Engineer: The target is alpha-ribazole phosphatase from an Armatimonadota bacterium: MVTRLFLVRHGETEWNAAHRIQGQTDVPLNEQGLRQASAVAAYLAAESLTAVYASNLSRARQTAEAIAAVHGLPVHLAPELREVDFGEWEGLDEAAIAARFPEEYRLWREDSLRHRPPGGETIAALRARAAQVYDRVVAAHAGETVALVGHGGSIRALVLHAIGLPLEAYSRLRMRNAAVSLVEIGDRGPVLARFNHTCFLEE

The starting binder is a nanobody, numbered sequentially along its chain: QVQLQESGGGLVQPGGSLRLSCAASGFTFSTAGLRWYRQAPGEEREFVAFIHAKRGKTNYADSVKGRFTISRDNGKNTLYLQMNSLKPEDTAVYFCVALGEGLDPSWGQGTQVTVSS

In silico complex, binder last:
């Protein structure tokens, strides 16, 4: 019996294109993001999905809605799958962060695990809340195939939790917009069978 | 309040058939994803079958594919599992499971199926 979890980062937003920090600010998909969501839905159309979960932020929900529509499934909203809370850095690009928060940005850049954005959350806190949703979904869907749609940070946190990687591996994982990863949980434990997969987006 | 009540379990010989029913109330049945799970003594709960809210789309565990048929009757708010060609390995408590709104599924109390000669 194998449980299969597709982990999907939402499609592109205007703030992705502008390199502005989004965090928990509710930015919707742009036109490219909507096309990416359709491509993800097509890529997953042959999968036997039985449930779709998403962060309640619009960009994740919209991506999940495209996937769910192809399968005739509802989207189950899980706020715990939201992106890391970037606090006062939300809406800013890197130059603005460096100019307005020079010491905080320096410390965070040197060690983003020990430091958090002002008013934001640590990566450890992100992992803890993402892990709770992951564990509930795995327990509820043993032997099923399900999708979880989240963000660059929350999907990376799910991967760390799923395969028992230390928190220090967080910054060594790349997660592109609309990327699809797959965790398979069988008799020998969890396996990351696909990671940061974007081949279906090529046109 | 979500209520799921299974029935139709019992003792049957290998090669025999049973039909399980699950009467449901307390949620919008016609839009819910519905499942059967089973649990043998000393084992974890195991997926058996899923039926989409839209009729005609189903998914089965490999161990039961071709022998079991899941169906739903939205007019009676009832989920069914037709079990044919039963094997001793099918012996378990069978649970009706509904995933409505929210993140946590609702589980029935279970019905015992015993396949032995």

Analyst: All structures and binding changes here are computed predictions, not laboratory measurements.

Engineer: The first step is G102R, in the binder's CDR3. What happens?

Analyst: Predicted affinity falls sharply. The backbone of Gly102 hydrogen-bonds to the target's His76, whereas the arginine variant cannot be placed reliably on the target. The loop may need glycine's small size or flexibility here.

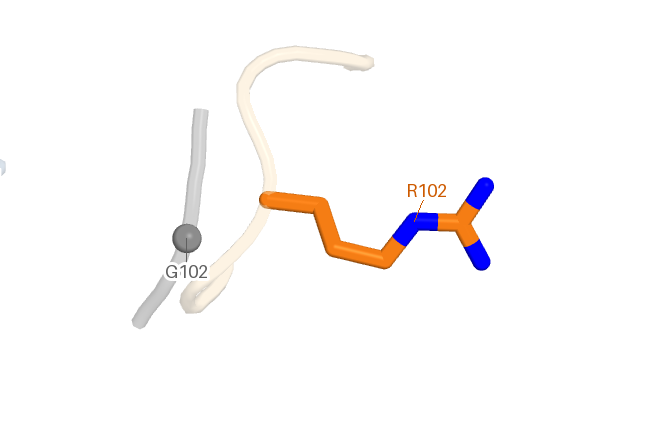
G102R, with no target residue near enough to draw; close-ups show old side chains in gray, new ones in orange and target residues in blue. Throughout, dashed lines are the polar contacts of just the one model drawn; the text counts only contacts that most of the models share.

Engineer: What about H52Q+P105L, in CDR2 and CDR3?

Analyst: That brings a large predicted loss. In the parent, His52 hydrogen-bonds to the backbone of target His71 and rests against His71 and Leu73, while Pro105 meets target Ala140. The variant has no dependable binding geometry, and either mutation could be responsible.

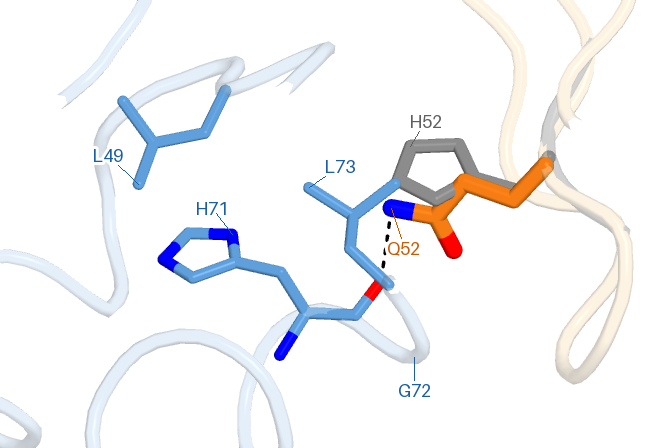
H52Q beside target residues Leu49, His71, Gly72 and Leu73.

Engineer: And D104Y, in CDR3?

Analyst: It is expected to hurt badly. Asp104 forms a salt bridge with the target's Arg136, and with tyrosine the complex becomes uncertain. A neutral aromatic ring cannot replace that charge pairing, which probably helps anchor the loop.

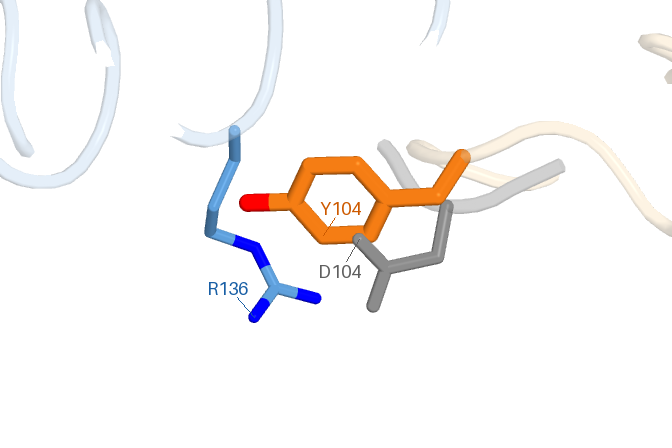
D104Y beside the target's Arg136.

Engineer: How does F50I+D104F do?

Analyst: It underperforms in silico by a wide margin, with no settled placement. It removes both the Asp104 salt bridge and the CDR2 ring of Phe50, which lies against target Thr50 and Leu73. Changing Asp104 could suffice to explain this, so isoleucine's own effect is unknown.

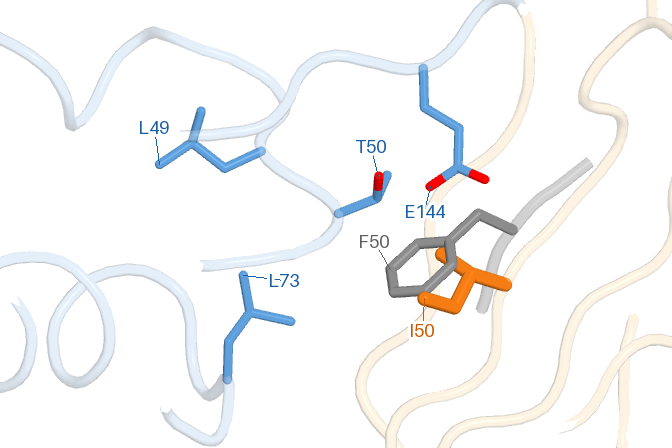
F50I with target residues Leu49, Thr50, Leu73 and Glu144.

Engineer: Next is H52E+N59M, both in CDR2.

Analyst: Predicted affinity rises, and this becomes the parent. Glu52 gives up histidine's hydrogen bond and only grazes target His71, Gly72 and Leu73. Met59 settles against target Ser48, which asparagine hardly reached. The longer, nonpolar side chain may supply useful packing, but neither mutation can be credited separately.

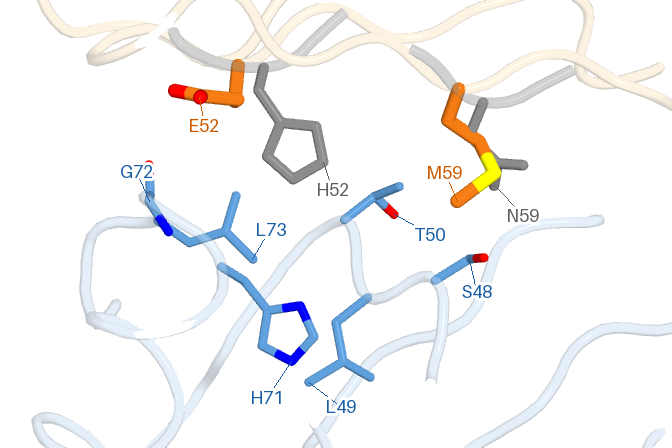
H52E+N59M with target residues Ser48, Thr50, His71, Gly72 and Leu73.

Engineer: What does K54R+G102T do, across CDR2 and CDR3?

Analyst: The predicted effect is negative. Arg54, like lysine, only skims target Gly72. Thr102 loses glycine's backbone hydrogen bond to target His76, and the binder's Leu103 also loses a contact it has with His76 in this parent. A branched side chain at 102 may distort the loop, though the two mutations are not separated.

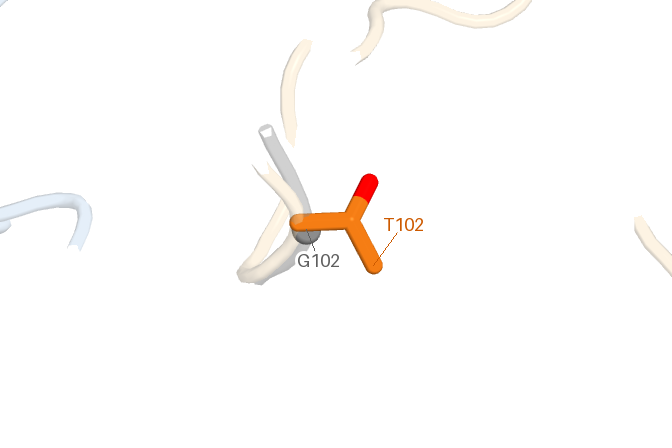
G102T, with no target residue close enough to be drawn.

Engineer: And the pair F50S+D104W?

Analyst: Predicted affinity drops steeply, and no trustworthy complex emerges. Serine offers little to replace Phe50's contact with target Thr50 and Leu73, and tryptophan cannot form the salt bridge to Arg136. Every variant with an aromatic residue at 104 has now fared poorly, which again obscures the role of position 50.

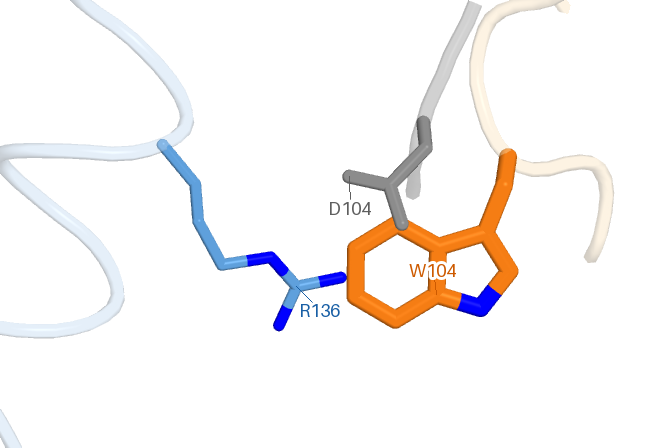
D104W laid onto the parent's pose, beside target Arg136.

Engineer: What about K54Q alone?

Analyst: It outperforms the parent in silico and is carried forward. Gln54 sits against target Gly72, where lysine made only glancing contact. A shorter, neutral side chain may lie more comfortably on that exposed backbone. Leu103 loses its contact with target His76 here too, so that contact seems dispensable.

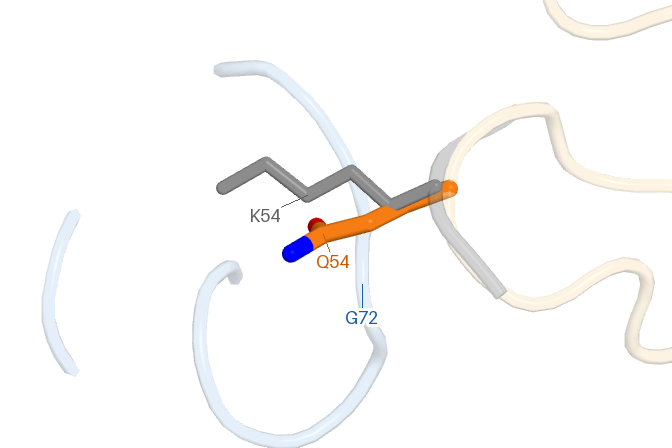
K54Q next to the target's Gly72.

Engineer: Back in CDR3, how does L103K fare?

Analyst: The predicted effect is strongly negative. Leu103 nestles among target Tyr53, Ala78 and Arg136, while the lysine variant finds no convincing fit. Placing a positive charge in a largely nonpolar patch, next to an arginine, is probably costly.

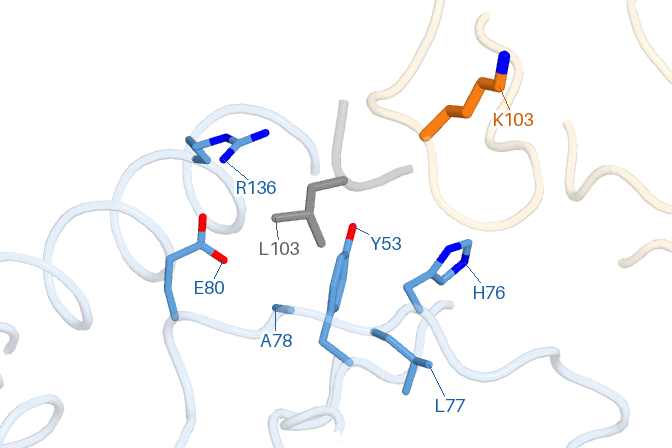
L103K laid onto the parent's pose, with target Tyr53, His76, Ala78 and Arg136.

Engineer: What comes of F50H+P105V?

Analyst: A large predicted loss, with the binding arrangement unresolved. Histidine is more polar than the phenylalanine facing target Thr50 and Leu73, and valine lacks the backbone constraint of the proline facing Ala140. Either could matter, and this pair cannot tell them apart.

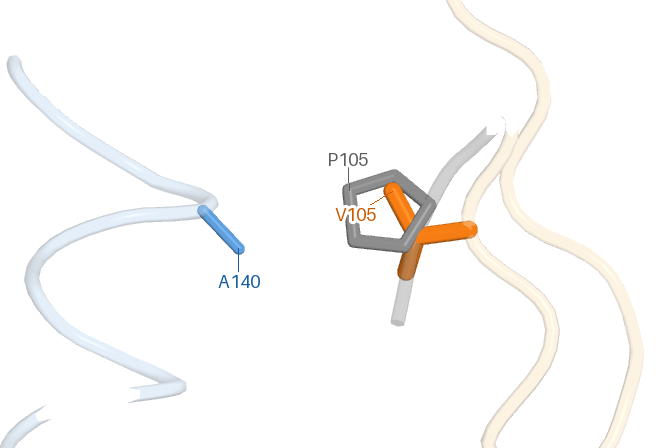
P105V laid onto the parent's pose, beside target Ala140.

Engineer: And R35K, in CDR1?

Analyst: It is expected to hurt. Lysine keeps the contact and salt bridge with target Glu144, but trades arginine's hydrogen bond to the Thr50 backbone for bonds to His141 and the Ala140 backbone. The binder's Gln54 also slips off Gly72. Charge alone seems insufficient: arginine's broad tip may be needed to link Thr50 and Glu144.

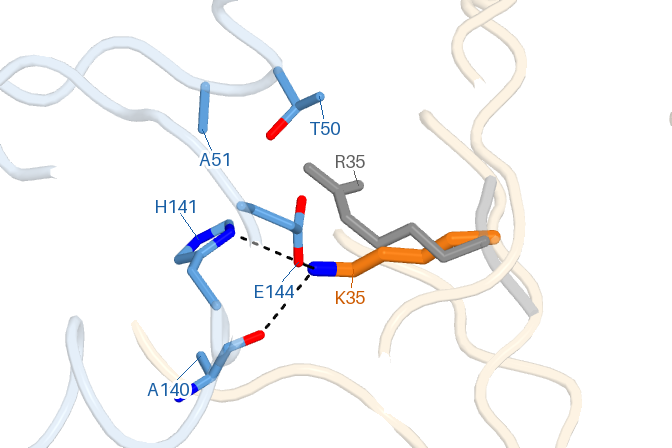
R35K with target residues Thr50, Ala140, His141 and Glu144.

Engineer: What happens with L99F, in CDR3?

Analyst: Predicted affinity falls a long way. Leu99 leans on target His76, and phenylalanine keeps that contact while also reaching Ala140 and His141. The contacts do not explain the loss, although the rigid ring might crowd the site.

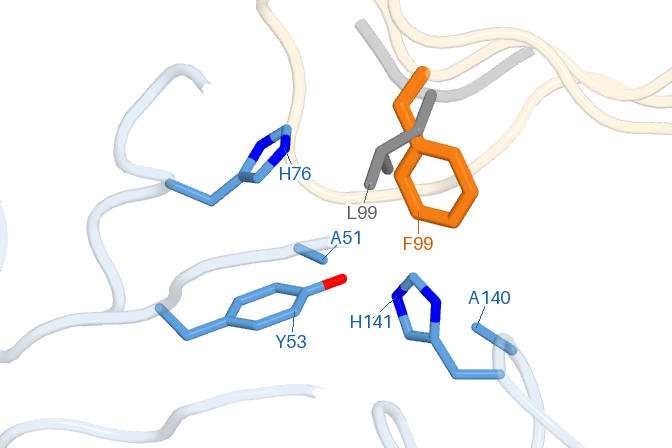
L99F with target residues Tyr53, His76, Ala140 and His141.

Engineer: How about L103M?

Analyst: This gives a predicted gain and becomes the parent. Met103 retains leucine's contacts with target Tyr53, Ala78 and Arg136, reaches Val133 as well, and hydrogen-bonds through its backbone to Tyr53. Its flexible, unbranched side chain plausibly fills this nonpolar patch better.

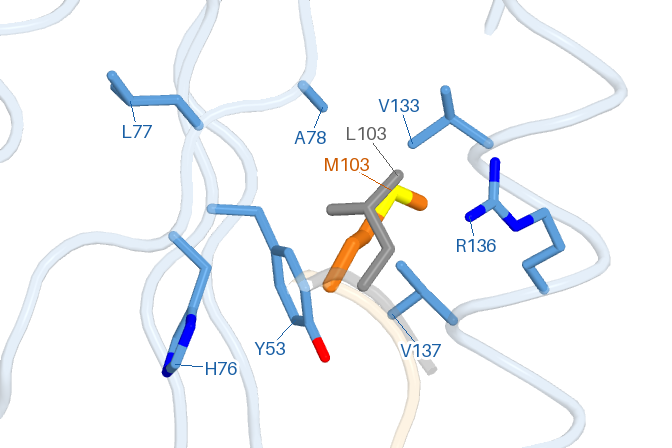
L103M with target residues Tyr53, Ala78, Val133 and Arg136.

Engineer: Then M103Q, at the same position?

Analyst: It underperforms heavily in silico. Gln103 holds no persistent contact with the target, losing both methionine's packing and the backbone bond to Tyr53. The two side chains are similar in length, so the polar amide is the likely problem, consistent with the lysine result.

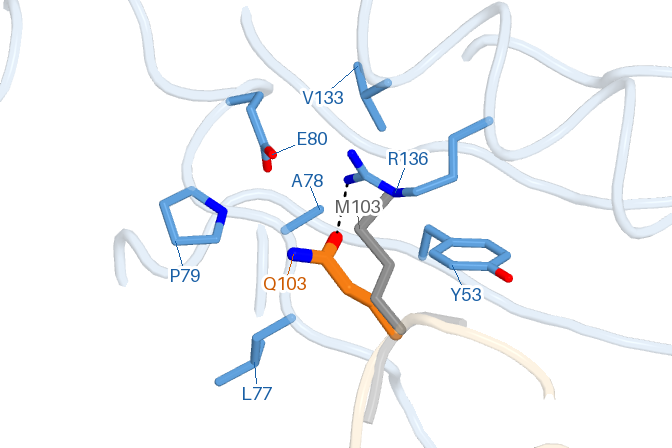
M103Q with target residues Tyr53, Ala78, Val133 and Arg136.

Engineer: What does L99R do?

Analyst: It is expected to hurt severely. Where leucine rests against target His76, arginine leaves the nanobody without a well-defined position. Taken with phenylalanine, this suggests that the site has little room for anything larger than leucine, and the charge may add to the cost.

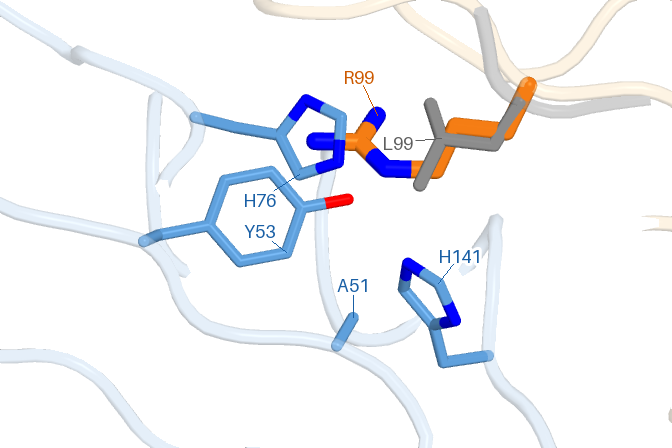
L99R laid onto the parent's pose, with target Ala51, Tyr53, His76 and His141.

Engineer: And M103A?

Analyst: Predicted affinity falls. Ala103 keeps the backbone hydrogen bond to target Tyr53 but loses the packing against Tyr53, Ala78, Val133 and Arg136. That points to a real contribution from methionine's side chain. The loss is milder than with glutamine, so underfilling the patch appears less harmful than putting a polar group there.

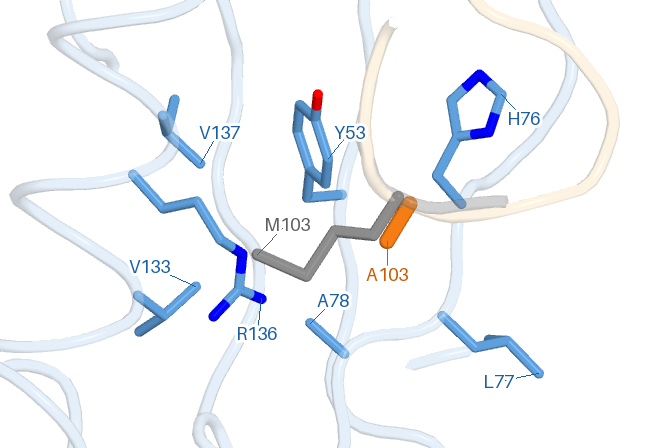
M103A with target residues Tyr53, Ala78, Val133 and Arg136.

Engineer: Which design comes out best overall?

Analyst: The one carrying H52E+K54Q+N59M+L103M, with a large predicted gain over the start and a confidently modelled interface: QVQLQESGGGLVQPGGSLRLSCAASGFTFSTAGLRWYRQAPGEEREFVAFIEAQRGKTMYADSVKGRFTISRDNGKNTLYLQMNSLKPEDTAVYFCVALGEGMDPSWGQGTQVTVSS

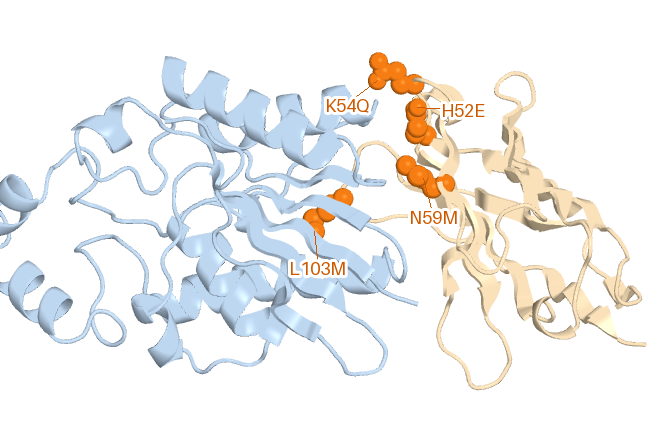
The final complex, with the target in pale blue, the binder in pale orange and the side chains that differ from the start as orange spheres.

Engineer: So what does this target want from a binder?

Analyst: The predictions favor two charge pairs: binder Asp104 with target Arg136, and binder Arg35 with target Glu144. The framework's Tyr37 and Phe47 also gather around Glu144, though neither is varied here.

In CDR3, they favor a long, flexible, nonpolar side chain at 103, with methionine the best of those tried against target Tyr53, Ala78, Val133 and Arg136. Leucine at 99 and glycine at 102 suit the target's His76.

In CDR2, they favor neutral Gln54 against target Gly72, and Met59 against Ser48 and Thr50, although Met59 is only assessed together with Glu52. The unchanged Arg55 hydrogen-bonds to the backbone of target Ala69 and Val70 in the final model. Phe50 and Pro105 make nonpolar contacts and are sensible to keep, but neither is mutated alone.

The predictions argue against aromatics at 104, lysine at 35, larger residues at 99 or 102, and charged, polar or very small side chains at 103. Touching more of the target is no guarantee of a predicted gain.